Interviewer: A tyrosine on a strand, with charged loops nearby, marks this site on an LTD domain-containing protein from Streptosporangiaceae.

The target sequence is: MRLASTLAALLATAATLGTALPAQAAAPALQIVKISYDSPGADRRSNSSLNAEYIILLNTTGKAVALEGWSVRDKTGYTYEFGADVLLGAKKRITLRTGQGSDGSGSVYWNRKQYVWNNDQDTAYVLNRSGKLVDSCSYKARSTSASVTC

The starting minibinder, with 67 residues and three helices, is: MKKYKDSRERGKALRKRMEKYSQEEIDAKWREIRKKYKGLLASASGSSDAQDDIQNAMNDEMKRRLQ

Structure prediction before any mutation:
């Protein structure tokens, strides 16, 4: 005498409890690290004052990045475009200074005679050579500070 | 009497106009303008006057594109 078992196995798909914690955003390939927006002293547009205004960028990747055609822009639209011979090594930083100077491996110069980064508030944008946004950093200036860490 | 101190003050009127638009619209317009001036800014790196002229032209173009 056979007892037929009629229980259909319910396959409970274990929905993994994908509490999708909000994914941490991956670090941008070229990351804004610091904006020094308020040069010491009165804004007299001397070259030393213009060059005390700068932004620091970091290659967060394990590979060198050829920066030709990449750009940095402020909220108004003042734009610096990287030239043909700028290669930023893996995990290396580069400083873009507002005034005049000789480009080197760690510093490039906008060659402006006017300031870019507003002393009250601004946003810096980094764009790749296709014009796609890679990183941004916004600040509201405080009377006790001349820079922001992003 | 208001006196502009530098290009940042001149840019504030444009920035106020841009605030009326979404960031996506503004970014798309800057992308088109940057494409038009591609390379020109980099080639002007040896002349501060050329840099400032090109920046003013780009800002004027953005102003024209924003009604």
């Amino acid at each position: 005498m056979r007892l037929a078992s009629t229980l259909a196995a319910l396959l409970a798909t274990a929905a993994t409890l994908g509490t999708a914690l909000p994914a941490q955003a991956a670090a941008p390939a070229l990351q804004i690290v610091k904006i020094s927006y308020d040069s010491p002293g009165a804004d007299r547009r001397s070259n030393s004052s213009l060059n005390a205004e700068y932004i620091i960028l970091l290659n967060t990747t394990g590979k060198a990045v050829a920066l030709e055609g990449w750009s940095v822009r402020d909220k108004t639209g003042y734009t610096y475009e990287f030239g043909a011979d700028v290669l930023l090594g893996a995990k290396k930083r580069i400083t873009l200074r507002t005034g005049q100077g000789s480009d080197g491996s760690g510093s490039v110069y906008w060659n402006r005679k006017q300031y870019v980064w507003n002393n009250d508030q601004d946003t810096a944008y980094v764009l790749n050579r296709s014009g796609k946004l890679v990183d941004s950093c916004s600040y509201k200036a405080r009377s006790t500070s001349a820079s922001v860490t992003c | 009497m208001k006196k502009y101190k530098d290009s940042r003050e001149r840019g504030k009127a444009l920035r106020k106009r841009m605030e009326k638009y979404s960031q996506e619209e503004i970014d798309a317009k800057w992308r088109e303008i940057r494409k038009k001036y591609k390379g020109l800014l980099a080639s002007a790196s040896g002349s501060s006057d050329a840099q400032d002229d090109i920046q003013n032209a780009m800002n004027d173009e953005m102003k024209r594109r924003l009604q």

What kind of evidence are we discussing?

Designer: All structures and binding outcomes here are computed rather than measured. Each trial makes swaps in the binder and is compared with the parent sequence, meaning the best design so far.

Interviewer: Take R34K+N59F. Binder R34, in helix 2, hydrogen-bonds to target S71 and the backbones of G69 and N128. Binder N59, in helix 3, grazes target T76, G77 and that tyrosine, Y78. Does predicted binding improve?

Designer: No, it declines, and the binder cannot be placed reliably. Lysine may fail to reproduce arginine's hydrogen bonds, but either swap could be responsible.

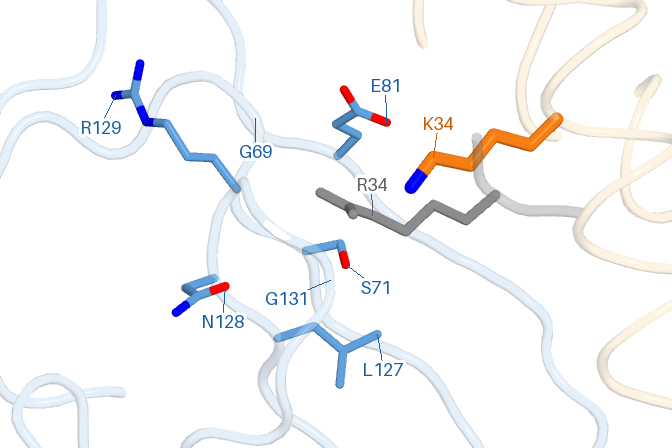
R34K near target G69, S71 and N128, with the old side chain gray, the new one orange and target residues blue. Throughout, dashed lines are the polar contacts of just the one model drawn; the description keeps to bonds found in a majority of the models.

Interviewer: In G46N+Q55L, binder loop residue G46 brushes target N111, while Q55, in helix 3, lies against target Y78 and R112 and hydrogen-bonds to the T79 backbone. Is the modelled association less stable?

Designer: Yes, it is less stable, with no dependable pose. Leucine's side chain cannot hydrogen-bond, which may matter, as may losing the flexible glycine.

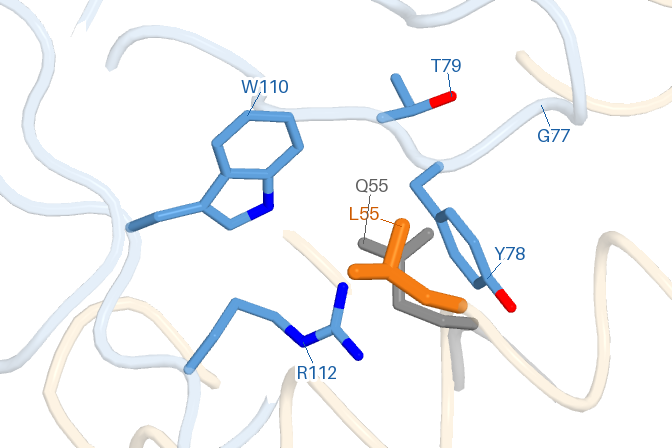
Q55L laid onto the earlier design's pose, near target Y78, T79 and R112.

Interviewer: Binder D6, in a loop, sits near the like-charged target D43. Binder R15, in helix 1, forms salt bridges with target D74 and D122, touches K75 and hydrogen-bonds to T76. Is D6H+R15Q a gain-of-binding variant?

Designer: No, it is predicted to lose binding, and its placement is uncertain. Losing the salt bridges may outweigh any relief from repulsion.

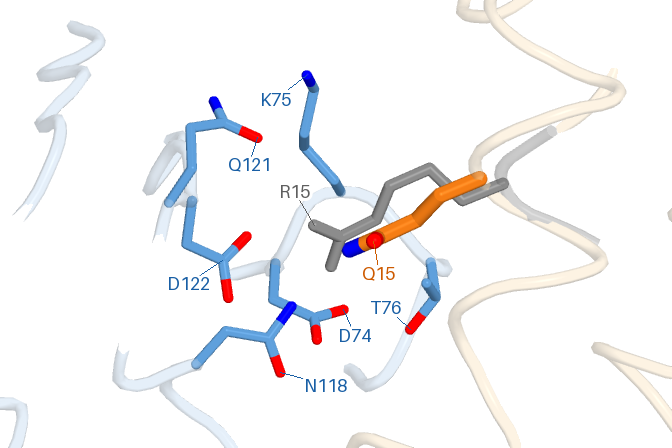
R15Q near target D74, K75, T76 and D122.

Interviewer: Binder R8, in helix 1, pairs with target D43 and E53, rests on Y115, W117 and N118, and bonds to the W117 backbone. Binder L41, in helix 2, touches target T79. What affinity change is expected for R8V+L41T?

Designer: A decrease, with no clear pose. Valine has neither the reach nor the charge for those acids, a plausible cause, though L41T may contribute.

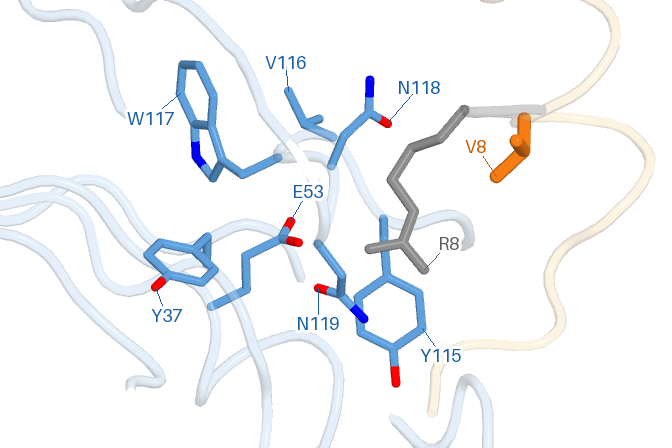
R8V near target E53, Y115, W117 and N118.

Interviewer: R34F+K38R replaces binder R34, with its bonds to target G69, S71 and N128, and its helix 2 neighbour K38, which skims target G69, E81 and R129. Where does it stand?

Designer: Ahead in predicted binding, so it becomes the parent sequence. Binder F34 lies across target S71, T79 and E81, while R38 leans on target R129 and bonds to its backbone. Binder R10 gains bonds to target W117 and N118, though some R8 and M18 contacts go. A ring may suit this strand surface, but neither swap is isolated.

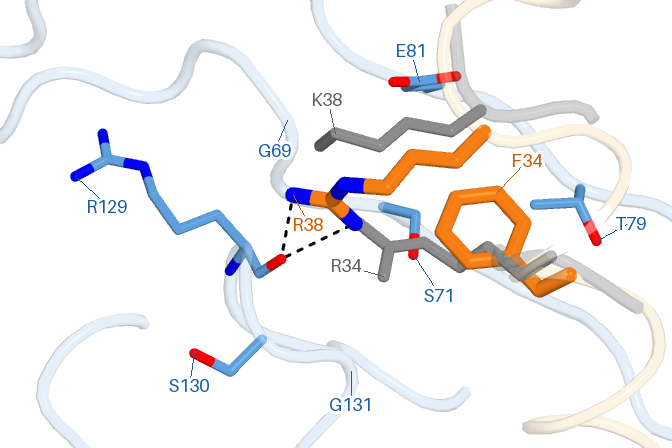
R34F+K38R near target S71, T79, E81 and R129.

Interviewer: The backbone of binder G39, in helix 2, bonds to target E81. Binder Q55 now rests on target Y78 and T79, keeping its backbone bond. How does G39I+Q55Y look?

Designer: Very poor: predicted binding deteriorates sharply, leaving no reliable pose. Both swaps add bulk and may crowd close hydrogen bonds.

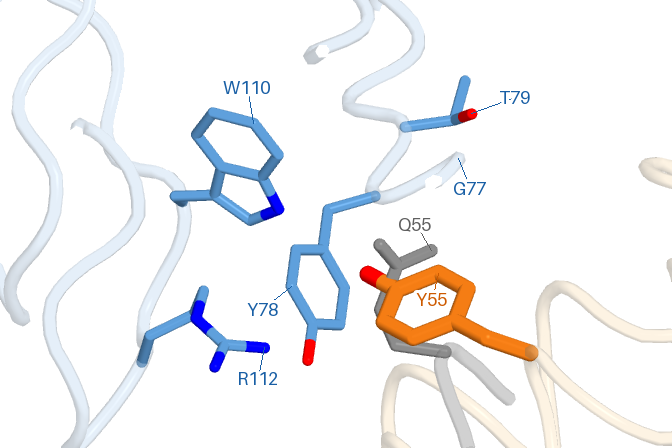
Q55Y near target Y78, T79 and R112.

Interviewer: In helix 3, binder S48 bonds to target Q100 and the N111 backbone and touches K113, while binder N59 only brushes target T76 to Y78. Does S48A+N59Q improve binding?

Designer: Yes, predicted binding improves, and both swaps join the parent sequence. A48 loses serine's bonds but still touches target K113. Q59 lies against target Y78 and bonds to it and to the T76 backbone, while binder S7 gains contacts and R10 loses some. Glutamine's extra methylene probably brings its amide within reach, though A48 could also help.

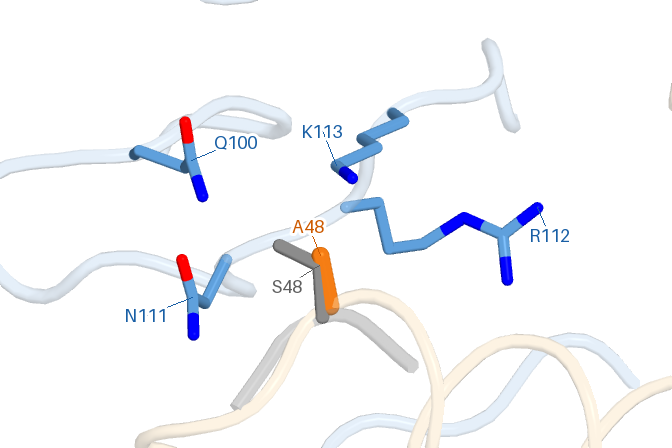
S48A near target Q100, N111 and K113.

Interviewer: Binder G46 grazes target N111, and D49, in helix 3, forms a salt bridge with target K113. Does G46K+D49N make the association less stable?

Designer: No, modelled stability is about the same, so the parent sequence stays. K46 finds no lasting partner, N49 hydrogen-bonds to target K113, and other helix 3 residues gain contacts. These may compensate for the salt bridge.

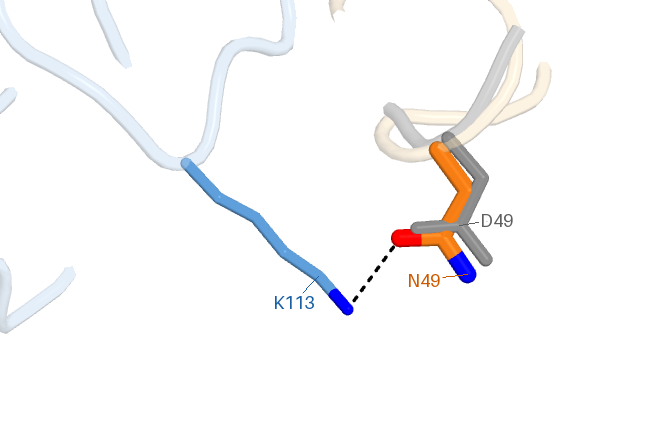
D49N beside target K113.

Interviewer: Binder R15 now pairs with target D120, touches K75 and Q121, and bonds to the Q121 backbone. Binder Q59 holds target T76 and Y78. Does R15A+Q59Y gain binding?

Designer: No, the predicted loss is large. Neither new residue keeps a steady hold on the target, so two polar anchors seem to go at once.

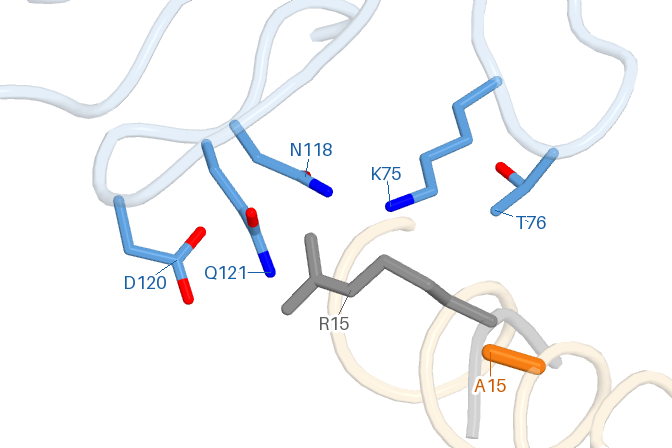
R15A near target K75, D120 and Q121.

Interviewer: Binder K12, in helix 1, lightly contacts target N118 and D120. What is the expected affinity change for K12V?

Designer: A decrease. Valine makes the same faint contacts, so they don't explain it. Losing positive charge near target D120 is one possibility.

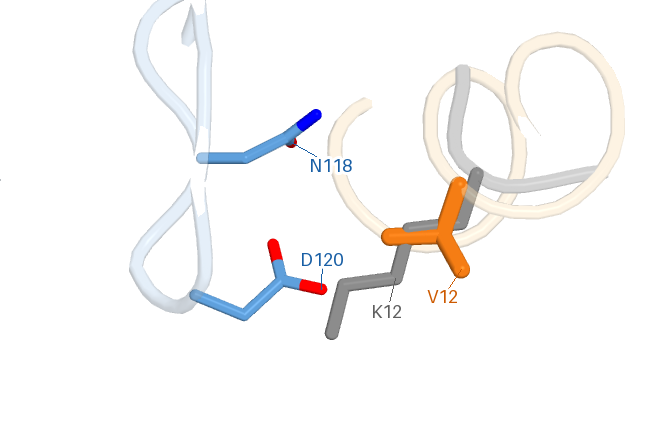
K12V near target N118 and D120.

Interviewer: Binder D52, in helix 3, forms a salt bridge with target R112. Where does D52V stand against the parent sequence?

Designer: Far behind in predicted binding. Valine makes no persistent contact, and binder S7 loses a backbone bond to target Q114. This lone swap suggests that the charge pair matters greatly.

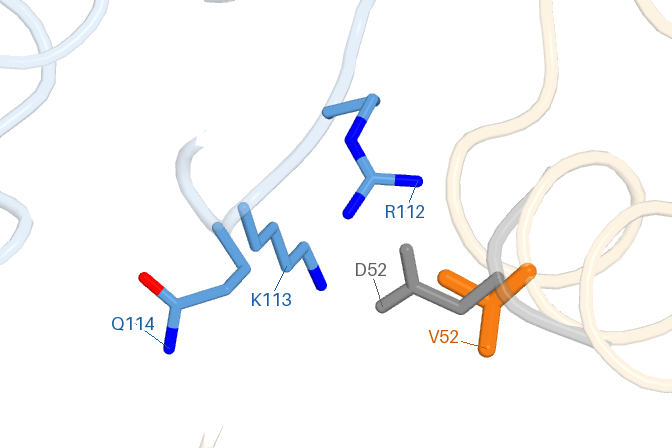
D52V near target R112, K113 and Q114.

Interviewer: Binder Q59 bonds to target Y78 and the T76 backbone. How does Q59R look for binding?

Designer: Very poor, with a steep predicted decline. Arginine touches target T76 and Y78 but bonds to the G77 backbone instead. The pose shifts, and binder S7 loses target Y78. The longer, charged side chain probably cannot fit as glutamine does.

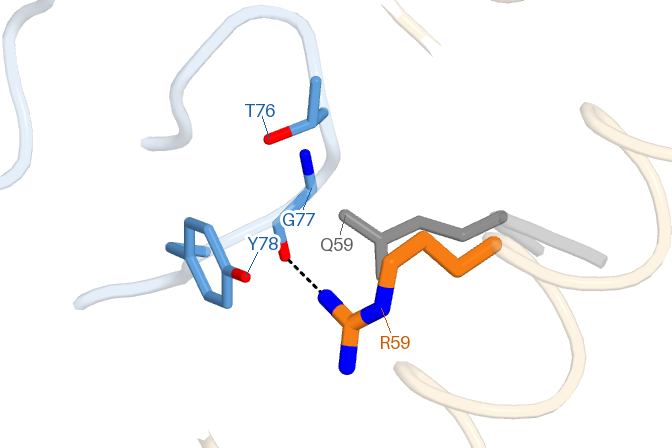
Q59R near target T76, G77 and Y78, with the old binder laid onto the new pose.

Interviewer: Binder L14, in helix 1, rests on target T76, and binder loop residue S47 skims target N111. Does L14F+S47Q improve binding?

Designer: No, predicted binding declines greatly. F14 still meets target T76, Q47 has no steady partner, and binder K5 and S7 lose backbone bonds, despite gains elsewhere. The ring may nudge helix 1, but the cause is unclear.

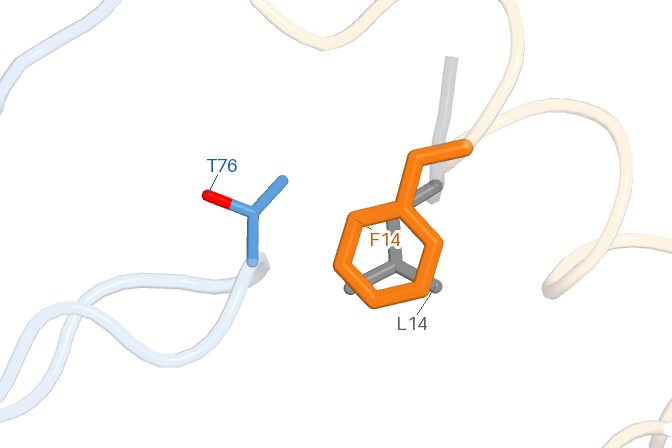
L14F beside target T76.

Interviewer: Binder R8 currently pairs with target D43 and touches Y115 and N118. Binder R38 bonds to the backbones of target G69 and R129. Does R8K+R38Y destabilize the association?

Designer: Yes, the modelled association is far less stable. K8 touches only target N118, and Y38 only target G69. Arginine's branched tip may matter at either position, since lysine loses the salt bridge despite its charge.

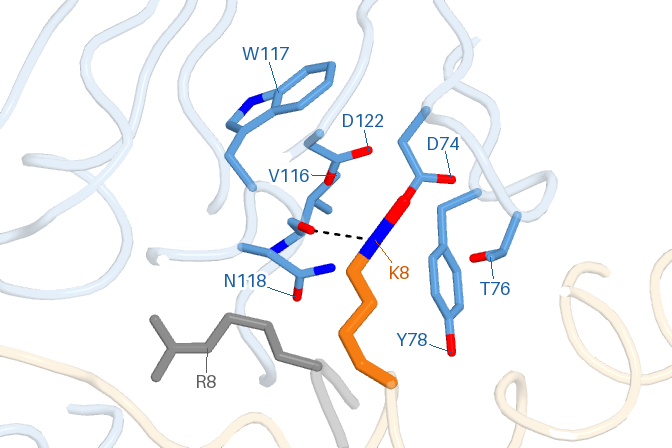
R8K near target W117 and N118.

Interviewer: Binder Q51, in helix 3, makes glancing contact with target T79, W110, N111 and R112. Is Q51M a gain-of-binding variant?

Designer: Yes, it gains predicted binding and becomes the parent sequence. Methionine settles against target W110, N111 and R112. Binder R8 also gains bonds to target Y37, E53 and W117. A flexible, nonpolar chain probably fits beside the tryptophan better than an amide.

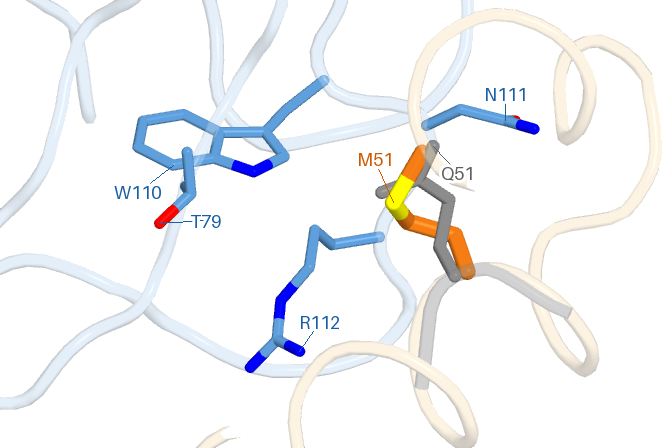
Q51M near target W110, N111 and R112.

Interviewer: Binder G11, in helix 1, brushes target T76, Y78 and N118. Binder D52 pairs with target R112 and now also touches K113, bonding to its backbone. What affinity change is expected for G11K+D52A?

Designer: A large decrease. K11 makes new contacts, including salt bridges with target D74 and D122, but A52 disengages, and binder S7 and R8 lose bonds. Losing aspartate could explain this, as D52V suggests, so lysine's own effect is unknown.

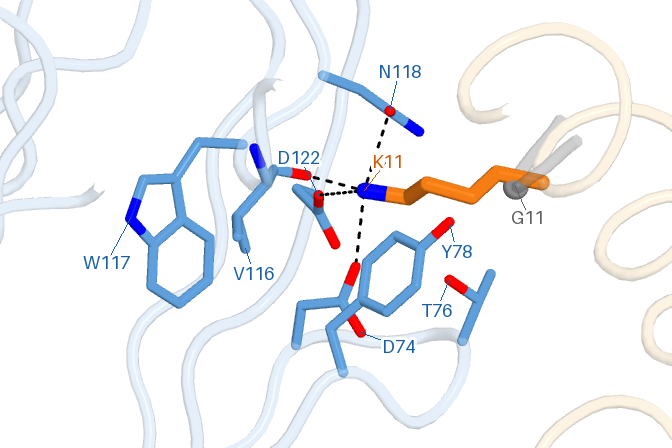
G11K near target D74, T76, Y78 and D122.

Interviewer: Binder A48 nestles against target Q100, N111 and K113. Where does A48V stand?

Designer: Behind the parent sequence in predicted binding. Valine keeps those neighbours, but binder D52 no longer rests against target K113. The extra bulk may crowd this spot.

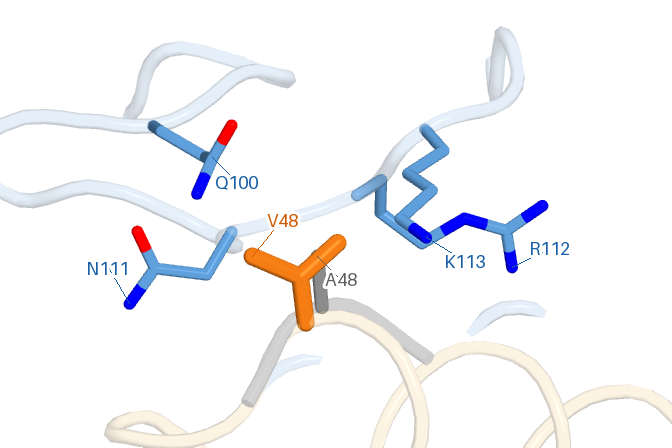
A48V near target Q100, N111 and K113.

Interviewer: Binder M18, in helix 1, touches target K75 and T76, and W30, in helix 2, covers target R73, T76 and G77. How does M18Q+W30D look?

Designer: Very poor: predicted binding falls sharply, and no trustworthy pose emerges. Both swaps remove nonpolar cover around target T76, which an acid near R73 apparently cannot make up for.

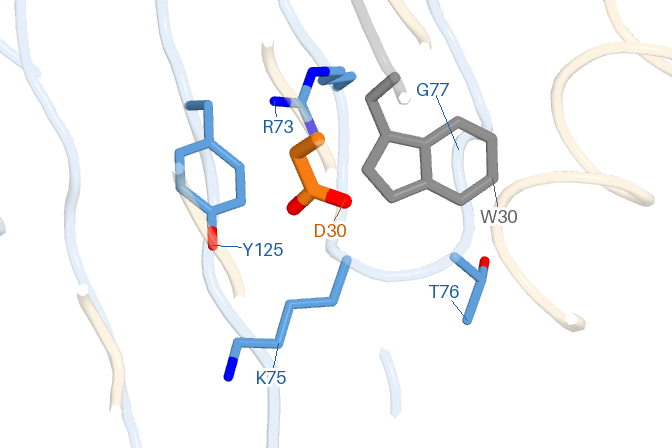
W30D near target R73, T76 and G77.

Interviewer: Binder R38 bonds to target G69 and R129, and binder D49 pairs with target K113. Does R38G+D49A improve binding?

Designer: No, predicted binding declines greatly. G38 merely grazes target G131, A49 has no lasting contact, the pose shifts, and binder R8 loses its bridge to target D43. Both lost anchors may contribute, and glycine may also loosen the helix.

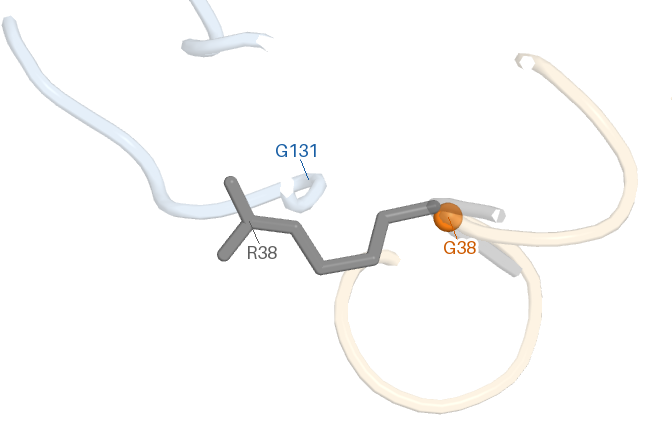
R38G near target G131, with the old binder laid onto the new pose.

Interviewer: Which design is best overall?

Designer: The one carrying R34F+K38R+S48A+Q51M+N59Q. It is predicted to bind far better than the start, with a confidently modelled interface.

Its sequence is: MKKYKDSRERGKALRKRMEKYSQEEIDAKWREIFKKYRGLLASASGSADAMDDIQNAMQDEMKRRLQ

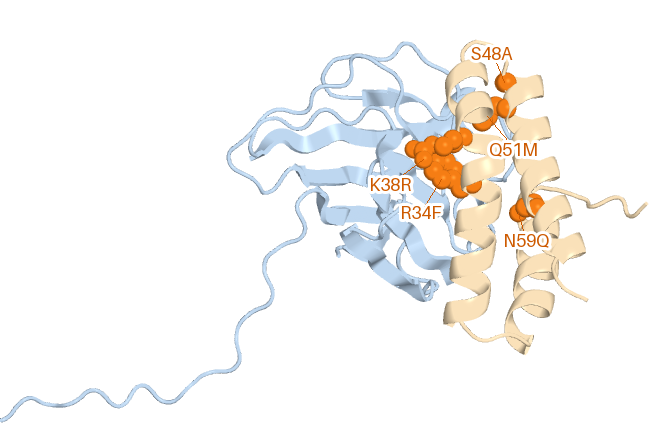
The whole final complex, with the target pale blue, the binder pale orange and side chains that differ from the start as orange spheres.

Interviewer: What does this target want from a binder?

Designer: The predictions favor matching charges at its loops: binder R8 for target D43 and E53, binder R15 for target D120, and binder D52 for target R112. Position 49 seems to accept either an acid or an amide facing target K113. They also favor well-placed hydrogen bonds, from binder S7, Q55 and Q59 around target Y78, and from binder R38 to the target backbone.

Nonpolar cover comes from binder L14, M18 and W30 around target T76, binder F34 and L41 on target T79, and binder M51 beside target W110. Single swaps give the clearest support for M51, D52, Q59, K12 and a small residue at 48, while the rest relies on paired swaps or modelled contacts. The predictions argue against replacing the anchoring arginines, removing the acid at 52, making the cover over target T76 polar, or adding bulk at 48 and 59.